The site on this bacterial cupin domain-containing protein posed a problem of mixed chemistry. Its strands offered nonpolar side chains (phenylalanine, isoleucine and alanine), but acidic and basic residues lay close by, along with glycines that offered only backbone. A binder had to cover the greasy part without stranding charges or polar groups away from water.

Target sequence: MLKNLRDCEEFIAGDGSILRELLHRDKTEVPIRYSLAHAKVPQGGRTKPHKLKATEVYYIITGRGLMHIDAESFEVGPDSAVLIPPDSMQYIENTADCDLVFLCIVDPAWRQEDEQVVGC

Starting minibinder, 91 residues: SALARMIELAERILEAIDRGDMDAVRRIAEELAKVNEEAGDNKLVPYLVKYIEKAYEKYKAEGSLSEKDRRPLREQVSKVLENLRDELAAQ

A model of the two together, with the target as the first chain:
């Protein structure tokens, strides 16, 4: 199975990022447990603080950001990998003058009922 | 204000979606884009407008917009409406 990003539907995710789903367990014939998405945070933007019951990984492709996980924050840039534990409060700020672009891996596969937007 | 106007336009888009008036959806989305361009502020409005354009193209090609496509369209508008309301509340 091959998925090209340009063939994926672009939409605004619940946390306010611009998302395209590449692979998801519920949409592939091959049994996988995770989901893979492509996410973008426009210049000047940030995601809404939220929690997810699943484990999440961000891998940064382009741009720079400030990642917040609970009480900690760290700068991220291209080739950074961020492990986000289940049920932690998370959001990422775009700190560059370009789009912040990253991959999201969620295990088990992302579901709407696993996400809770916090402080809204 | 520009934010108040954009909120009103997004609410009208939701009403138009609910009555199935996709010509109105497209027309109001174009006005929303113009207000945002003039105000220069909201980063999500351009993505909503692009999403609506794709939904409109499908509507034109098929002669109608199914519930399978209408429900996600409604959700996209609602997310941007919430974003605009949050921005206004923060002023």
């Amino acid at each position: 199975m091959l998925k090209n990003l340009r063939d994926c539907e672009e939409f605004i995710a619940g946390d306010g990022s611009i998302l395209r789903e590449l692979l998801h367990r519920d949409k592939t014939e091959v049994p996988i447990r995770y989901s893979l998405a492509h996410a973008k945070v426009p210049q000047g933007g940030r995601t809404k603080p939220h929690k997810l019951k699943a484990t999440e990984v961000y891998y940064i492709i382009t741009g720079r950001g400030l990642m917040h996980i609970d009480a900690e924050s760290f700068e991220v840039g291209p080739d950074s990998a961020v492990l986000i534990p289940p049920d932690s409060m998370q959001y990422i700020e775009n700190t560059a003058d370009c789009d912040l672009v990253f991959l999201c891996i969620v295990d088990p596969a992302w579901r709407q009922e696993d996400e809770q937007v916090v402080g809204c | 204000s520009a934010l108040a106007r954009m909120i009103e336009l997004a609410e009208r888009i939701l009403e138009a979606i609910d009555r199935g008036d996709m010509d109105a959806v497209r027309r109001i989305a174009e006005e929303l884009a113009k207000v945002n361009e003039e105000a220069g502020d909201n980063k999500l409005v351009p993505y909503l407008v692009k999403y609506i354009e794709k939904a409109y193209e499908k509507y034109k090609a098929e002669g109608s917009l199914s519930e399978k496509d209408r429900r996600p369209l409604r959700e996209q508008v609602s997310k941007v409406l919430e974003n605009l309301r949050d921005e206004l509340a923060a002023q």

The binder faced the site mainly with helices 3 and 4. Each mutant was compared with the template, meaning the best design so far, which was initially the starting sequence. All structures and effects on binding came from prediction rather than measurement, so they are at best reasonable guesses.

## Mutant 1: Lys79Asp and Glu82Ala

On helix 4, Lys79 lay against target Ile12, Ala13 and Gly14 and hydrogen-bonded to the Ile12 backbone, while Glu82 formed a salt bridge with target Lys48. The pair of substitutions was predicted to be strongly deleterious, leaving no reliable binding geometry. A carboxylate probably suited that nonpolar patch poorly, but its effect could not be separated from that of removing Glu82.

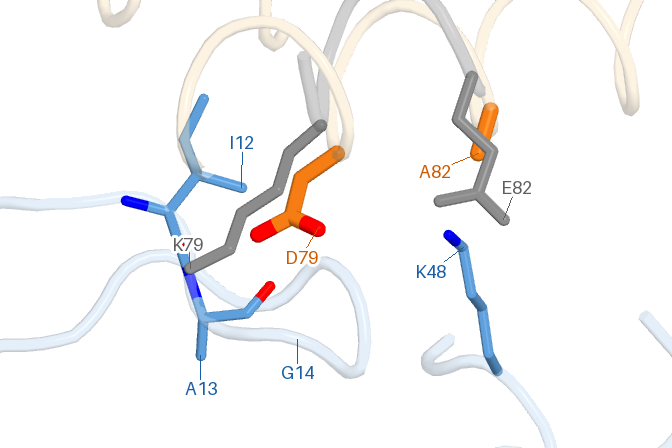
Lys79Asp and Glu82Ala with target Ile12, Ala13, Gly14 and Lys48, showing old side chains in gray, new ones in orange and target residues in blue. Dashes in these pictures mark polar contacts in a single prediction; a bond that most other predictions lack is treated as absent in the text.

## Mutant 2: Val80Glu

Val80, on helix 4, only grazed target Ile12. With glutamate there, the modelled interface deteriorated. The new residue also just brushed Ile12, but binder Tyr47 lost its contact with that residue and Glu82 lost its salt bridge. A charge beside the nonpolar patch may have shifted the fit, despite some new contacts elsewhere.

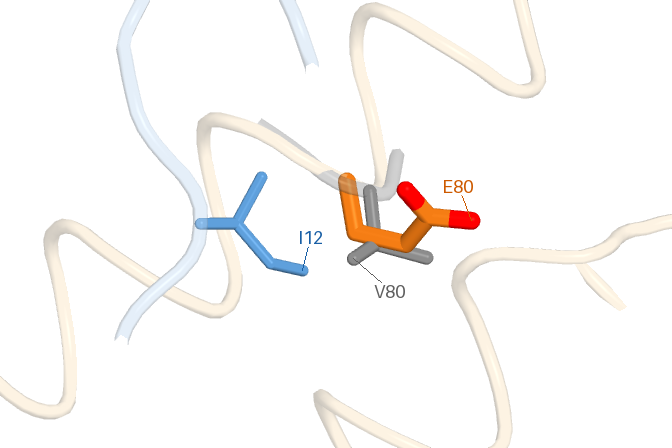
Val80Glu beside target Ile12.

## Mutant 3: Lys79Asn

Here Lys79, which covered target Ile12 through Gly14, was changed alone. Asparagine was predicted to impair binding. It hydrogen-bonded to the backbone of Ile12 and Ala13 but gave up the packing, suggesting that lysine's hydrocarbon stem was worth more than an extra hydrogen bond.

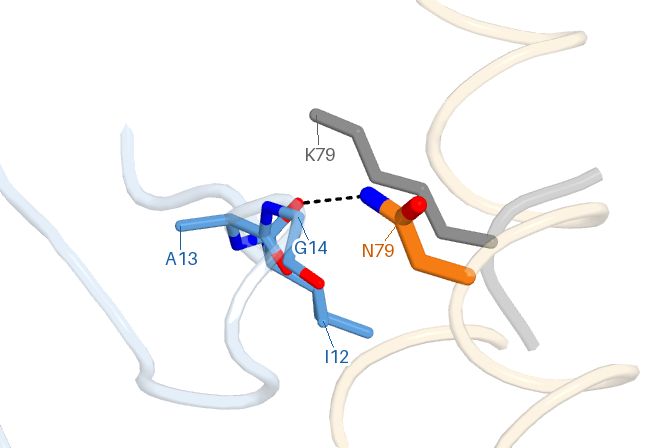
Lys79Asn with target Ile12, Ala13 and Gly14.

## Mutant 4: Tyr51Asn and Asp86Ile

Tyr51, on helix 3, hydrogen-bonded to target Glu9 and rested on Phe11, while Asp86, on helix 4, scarcely reached target Lys48. The modelled interface deteriorated severely, and the binder could no longer be placed with confidence. Losing the aromatic ring was a plausible cause, although neither substitution was tested alone.

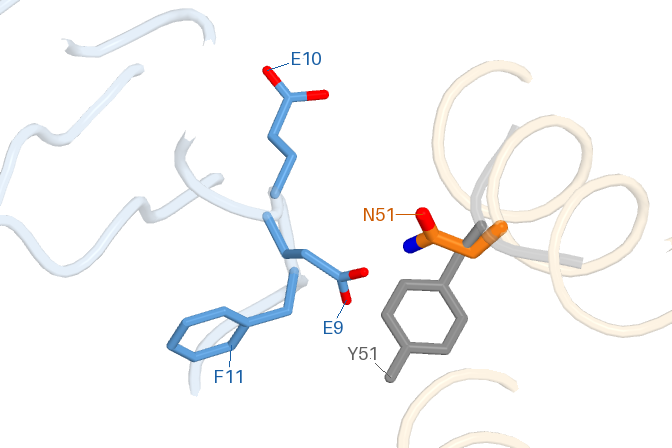
Tyr51Asn with target Glu9, Glu10 and Phe11.

## Mutant 5: Gln76Ser

Gln76, on helix 4, packed against target Phe11 and Ile12 and hydrogen-bonded to the Ile12 backbone. Shortening it was predicted to be deleterious. Serine hardly reached Ile12, and binder Tyr51 moved its hydrogen bond from target Glu9 to Glu10. Glutamine's length apparently let it pack and bond at once.

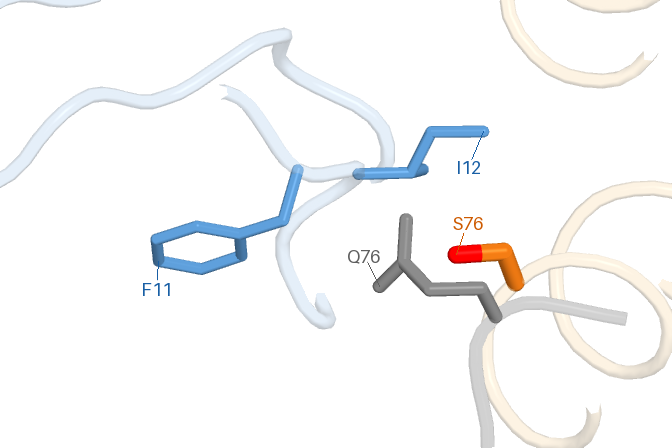
Gln76Ser with target Phe11 and Ile12.

## Mutant 6: Asn83Phe and Glu87Asp

Neither of these helix 4 residues had a steady contact with the target. The modelled interface improved, and this mutant became the template. Phe83 lay against target Asp15, Gly16 and Lys48, binder Leu44 reached Gly16, and Asp86 gained a salt bridge with Lys48. Glycine leaves backbone exposed for a flat ring to cover, which may explain the gain. Asp87 still made no steady contact, but its share was not isolated.

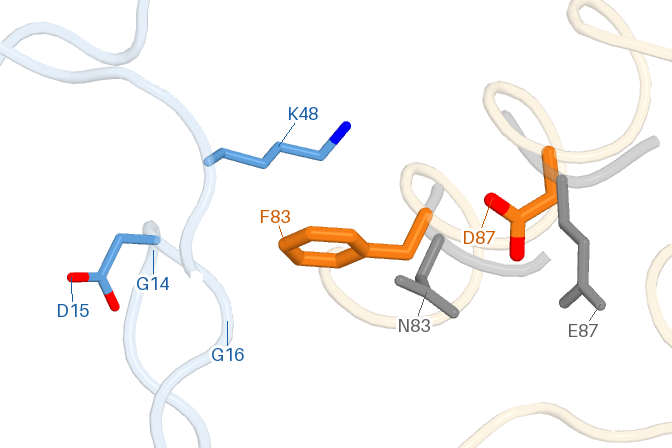
Asn83Phe and Glu87Asp with target Gly14, Asp15, Gly16 and Lys48.

## Mutant 7: Ile17Val and Lys54Arg

Ile17, on helix 1, and Lys54, on helix 3, both lacked a lasting target contact. The combination was predicted to be neutral and was not kept. Arg54 hydrogen-bonded to the backbone of target Glu10, while binder Lys79 lost touch with Gly14. An exposed hydrogen bond competes with water, so this one may have added little.

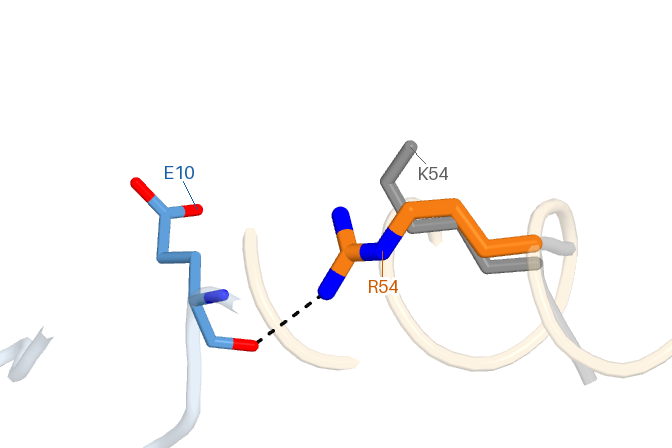
Lys54Arg with target Glu10.

## Mutant 8: Tyr47Val and Phe83Tyr

Tyr47, on helix 3, spanned target Glu10, Ile12, Ile18, Lys40 and Pro42, and Phe83 covered target Asp15, Gly16 and Lys48. Together the substitutions were predicted to impair binding. Val47 fell short of Lys40 and Pro42, and binder Lys50 lost its salt bridge with Glu10. Tyr83 hydrogen-bonded to the backbone of Asp15 and Gly16. The reduced reach at position 47 was a likely cost, though the two effects were confounded.

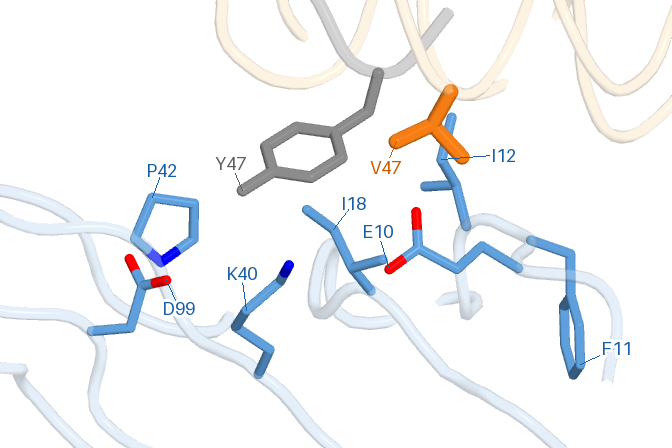
Tyr47Val with target Glu10, Ile12, Ile18, Lys40 and Pro42.

## Mutant 9: Phe83Trp

The ring that rested on target Asp15, Gly16 and Lys48 was enlarged. Predicted binding was essentially unchanged, and phenylalanine stayed. Trp83 packed only against Lys48, while binder Lys43 gained a contact with target Gly44. The position seemed to tolerate a larger aromatic group without profiting from it.

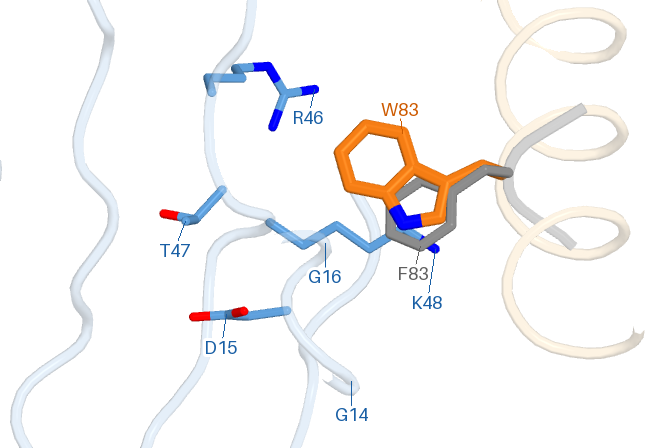
Phe83Trp with target Asp15, Gly16 and Lys48.

## Mutant 10: Tyr47Phe

This substitution removed just the hydroxyl from Tyr47, which stretched from target Glu10 across Ile12 and Ile18 to Lys40 and Pro42. The modelled interface deteriorated sharply. Phe47 gained target Phe11 but left Lys40 and Pro42, and the salt bridge from binder Lys50 to Glu10 disappeared. The hydroxyl may have held the ring toward Lys40, although the contacts did not explain why this mutant fared worse than the one carrying valine.

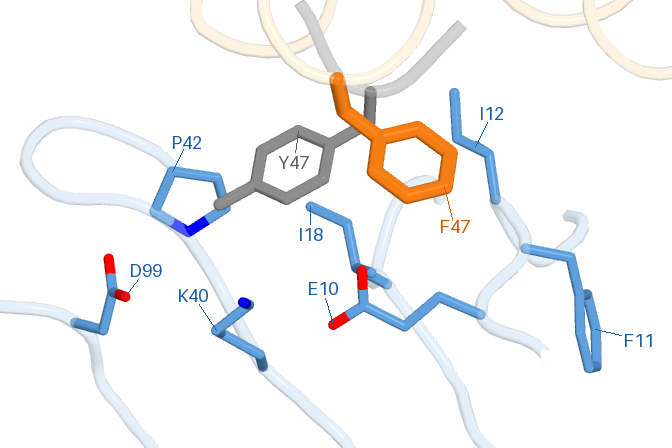
Tyr47Phe with target Glu10, Phe11, Ile12, Ile18, Lys40 and Pro42.

## Mutant 11: Lys79Ile

In the current template, Lys79 touched target Ala13 and Gly14 and hydrogen-bonded to the Ile12 backbone. Isoleucine was predicted to be beneficial, and the mutant became the new template. Ile79 made no hydrogen bond but packed against all three residues. As asparagine had hinted, this patch seemed to reward nonpolar cover more than polar bonding.

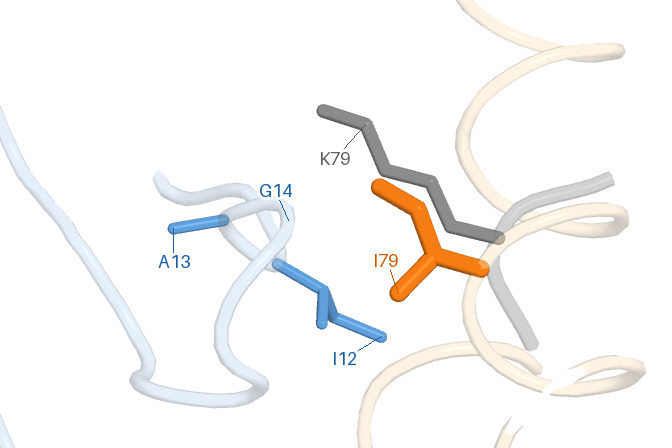
Lys79Ile with target Ile12, Ala13 and Gly14.

## Mutant 12: Glu82Ser

By now Glu82 made only a glancing contact with target Lys48. Serine was predicted to be neutral and was not adopted. It hydrogen-bonded to Lys48, but that lysine already had binder Asp86 as a partner and perhaps gained little from another.

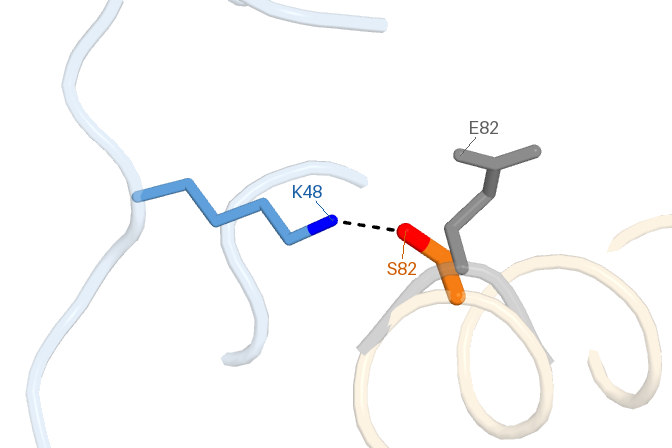
Glu82Ser with target Lys48.

## Mutant 13: Lys43Asn and Tyr51Arg

Lys43, in the loop before helix 3, touched target Pro42, while Tyr51 engaged target Glu9 and Phe11. This mutant was predicted to impair binding greatly. Asn43 kept Pro42 and hydrogen-bonded to the backbone of target Gln43, and Arg51 formed a salt bridge with Glu9 and a hydrogen bond to the Glu10 backbone. However, position 51 no longer covered Phe11, and binder Leu44 left Ile12. The new polar contacts apparently could not replace that packing, though neither substitution could be blamed alone.

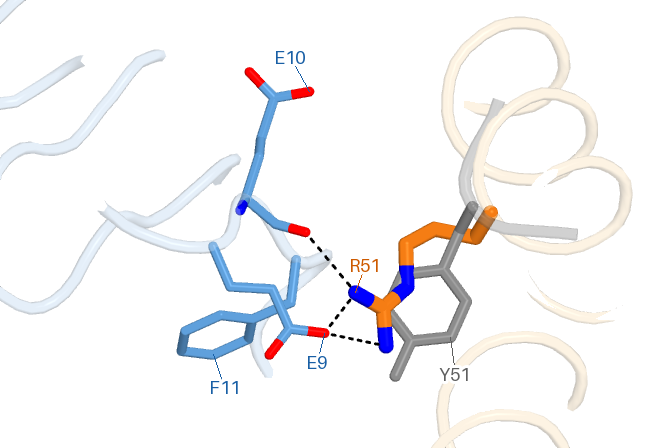
Tyr51Arg with target Glu9, Glu10 and Phe11.

## Mutant 14: Tyr47His

In this template, Tyr47 added a hydrogen bond with target Lys40 to its broad packing from Glu10 to Pro42. Histidine was predicted to be deleterious. It hydrogen-bonded to Glu10 and retained Ile12 and Ile18, but like valine and phenylalanine it missed Lys40 and Pro42. Reaching that edge of the site seemed to need tyrosine's full length.

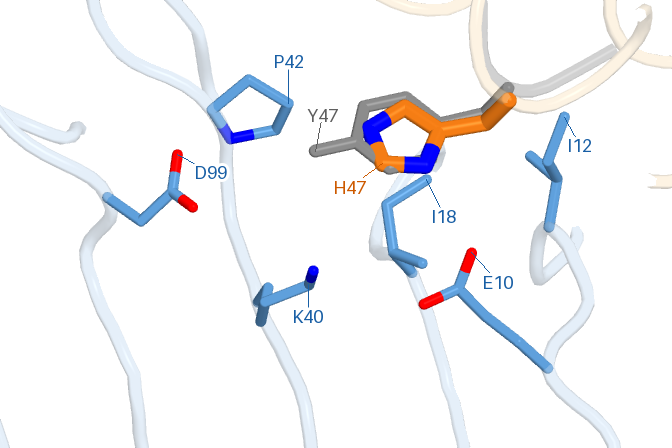
Tyr47His with target Glu10, Ile12, Ile18, Lys40 and Pro42.

## Mutant 15: Glu11Lys

Binder Glu11, on helix 1, had no steady target contact. Reversing its charge left the modelled interface about the same, and the template stood. The lysine was presumably too remote to matter.

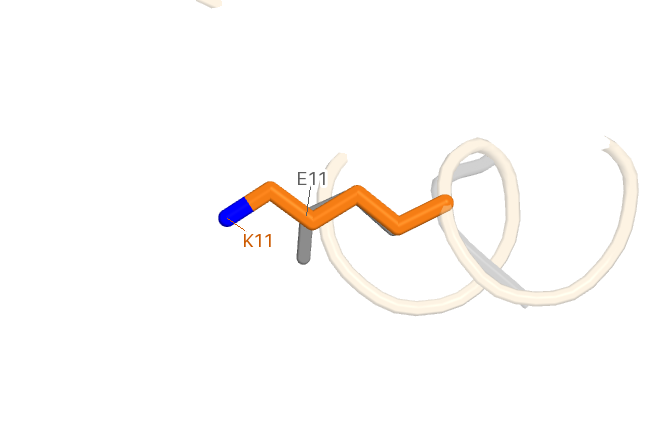
Glu11Lys, with no target residue near enough to be drawn.

## Mutant 16: Ile28Leu

Ile28, on helix 2, likewise had no regular partner on the target. The substitution was predicted to be neutral and was dropped. Leucine made no steady contact either, and its similar bulk probably preserved the fold.

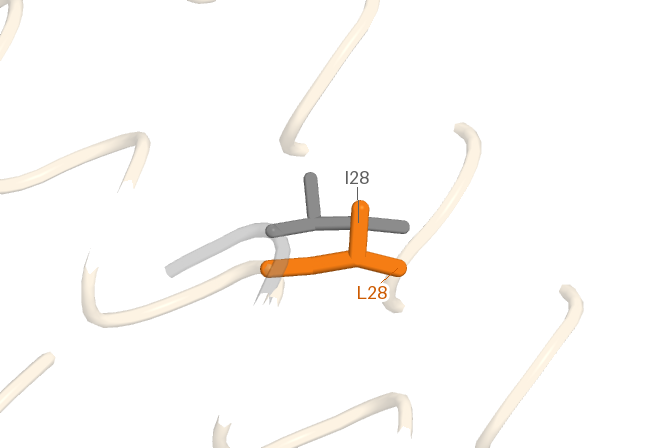
Ile28Leu, with no target residue close enough to show.

## Mutant 17: Leu48Asp

Binder Leu48, on helix 3, only skimmed target Ile12. Aspartate was predicted to be highly deleterious, and no dependable docking emerged. So small a contact could hardly explain this. The charge may have been buried beside Ile12 or may have disturbed the binder's own helix packing.

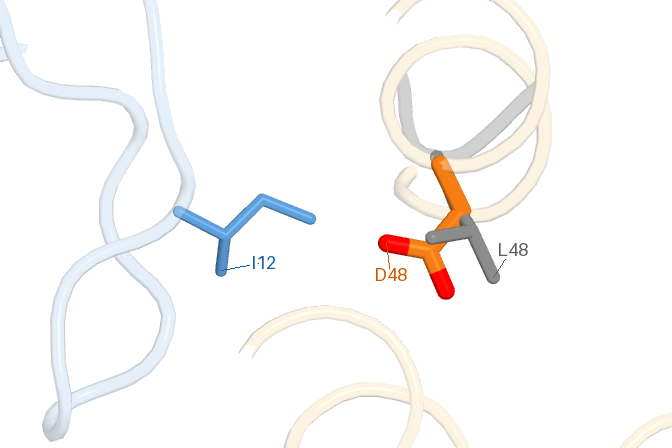
Leu48Asp beside target Ile12.

## Mutant 18: Leu44His and Tyr47Phe

Leu44, on helix 3, packed against target Ile12 and Gly16, next to Tyr47 with its broad packing and its bond to target Lys40. The modelled interface deteriorated drastically, with no convincing placement of the binder. Tyr47Phe alone had already been very costly on an earlier template, so the effect of the more polar histidine remained unclear.

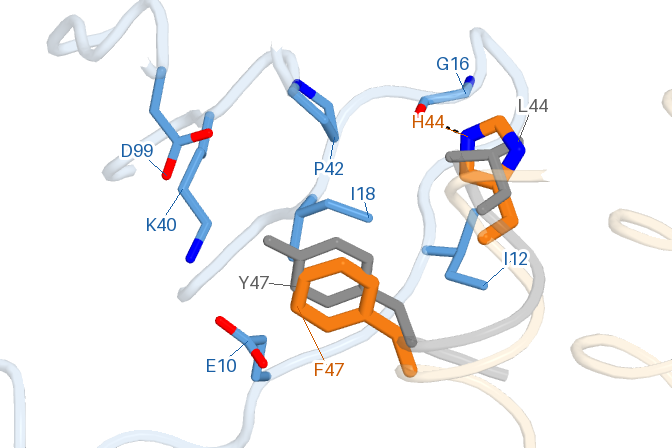
Leu44His and Tyr47Phe with target Glu10, Ile12, Gly16, Ile18, Lys40 and Pro42.

## Mutant 19: Ile79Thr

Ile79 covered target Ile12, Ala13 and Gly14. Threonine was predicted to impair binding. It kept only the contact with Gly14. Although branched like isoleucine, it was probably too small and polar to cover the patch.

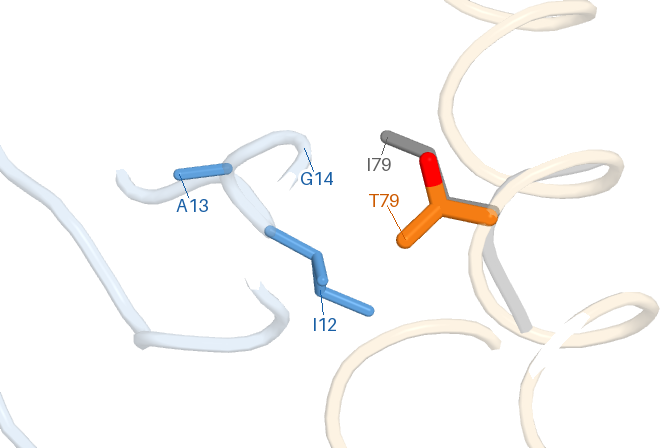
Ile79Thr with target Ile12, Ala13 and Gly14.

## What the target asked of a binder

The best design was mutant 11, which carried Lys79Ile, Asn83Phe and Glu87Asp. It was predicted to bind better than the start, with a confidently modelled interface.

Final sequence: SALARMIELAERILEAIDRGDMDAVRRIAEELAKVNEEAGDNKLVPYLVKYIEKAYEKYKAEGSLSEKDRRPLREQVSIVLEFLRDDLAAQ

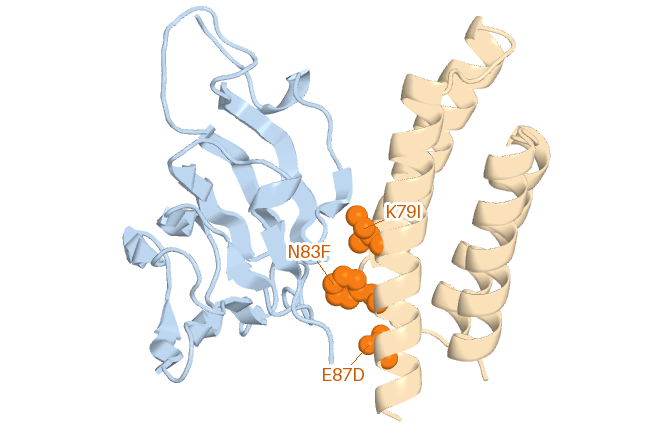
The whole final complex, with the target in pale blue, the binder in pale orange and the side chains that differ from the start as orange spheres.

The predictions favored enclosing target Ile12 with binder Leu44, Tyr47, Gln76 and Ile79. Position 47 did best with tyrosine, which reached target Lys40 and Pro42 where every replacement failed to. Position 76 preferred glutamine's reach and backbone hydrogen bond to serine, and position 79 preferred a sizeable aliphatic side chain.

On the flanks, the predictions favored phenylalanine or tryptophan at binder position 83, against target Lys48, and keeping Tyr51 on target Phe11, although that tyrosine was only replaced in double mutants. Salt bridges from binder Lys50 to target Glu10 and from Asp86 to Lys48 completed the rim.

The predictions argued against acidic residues near target Ile12, as at binder positions 48 and 80, and against shortening the side chains that covered it. Extra polar contacts brought no predicted gain when they sat at the exposed edge or came at the expense of packing.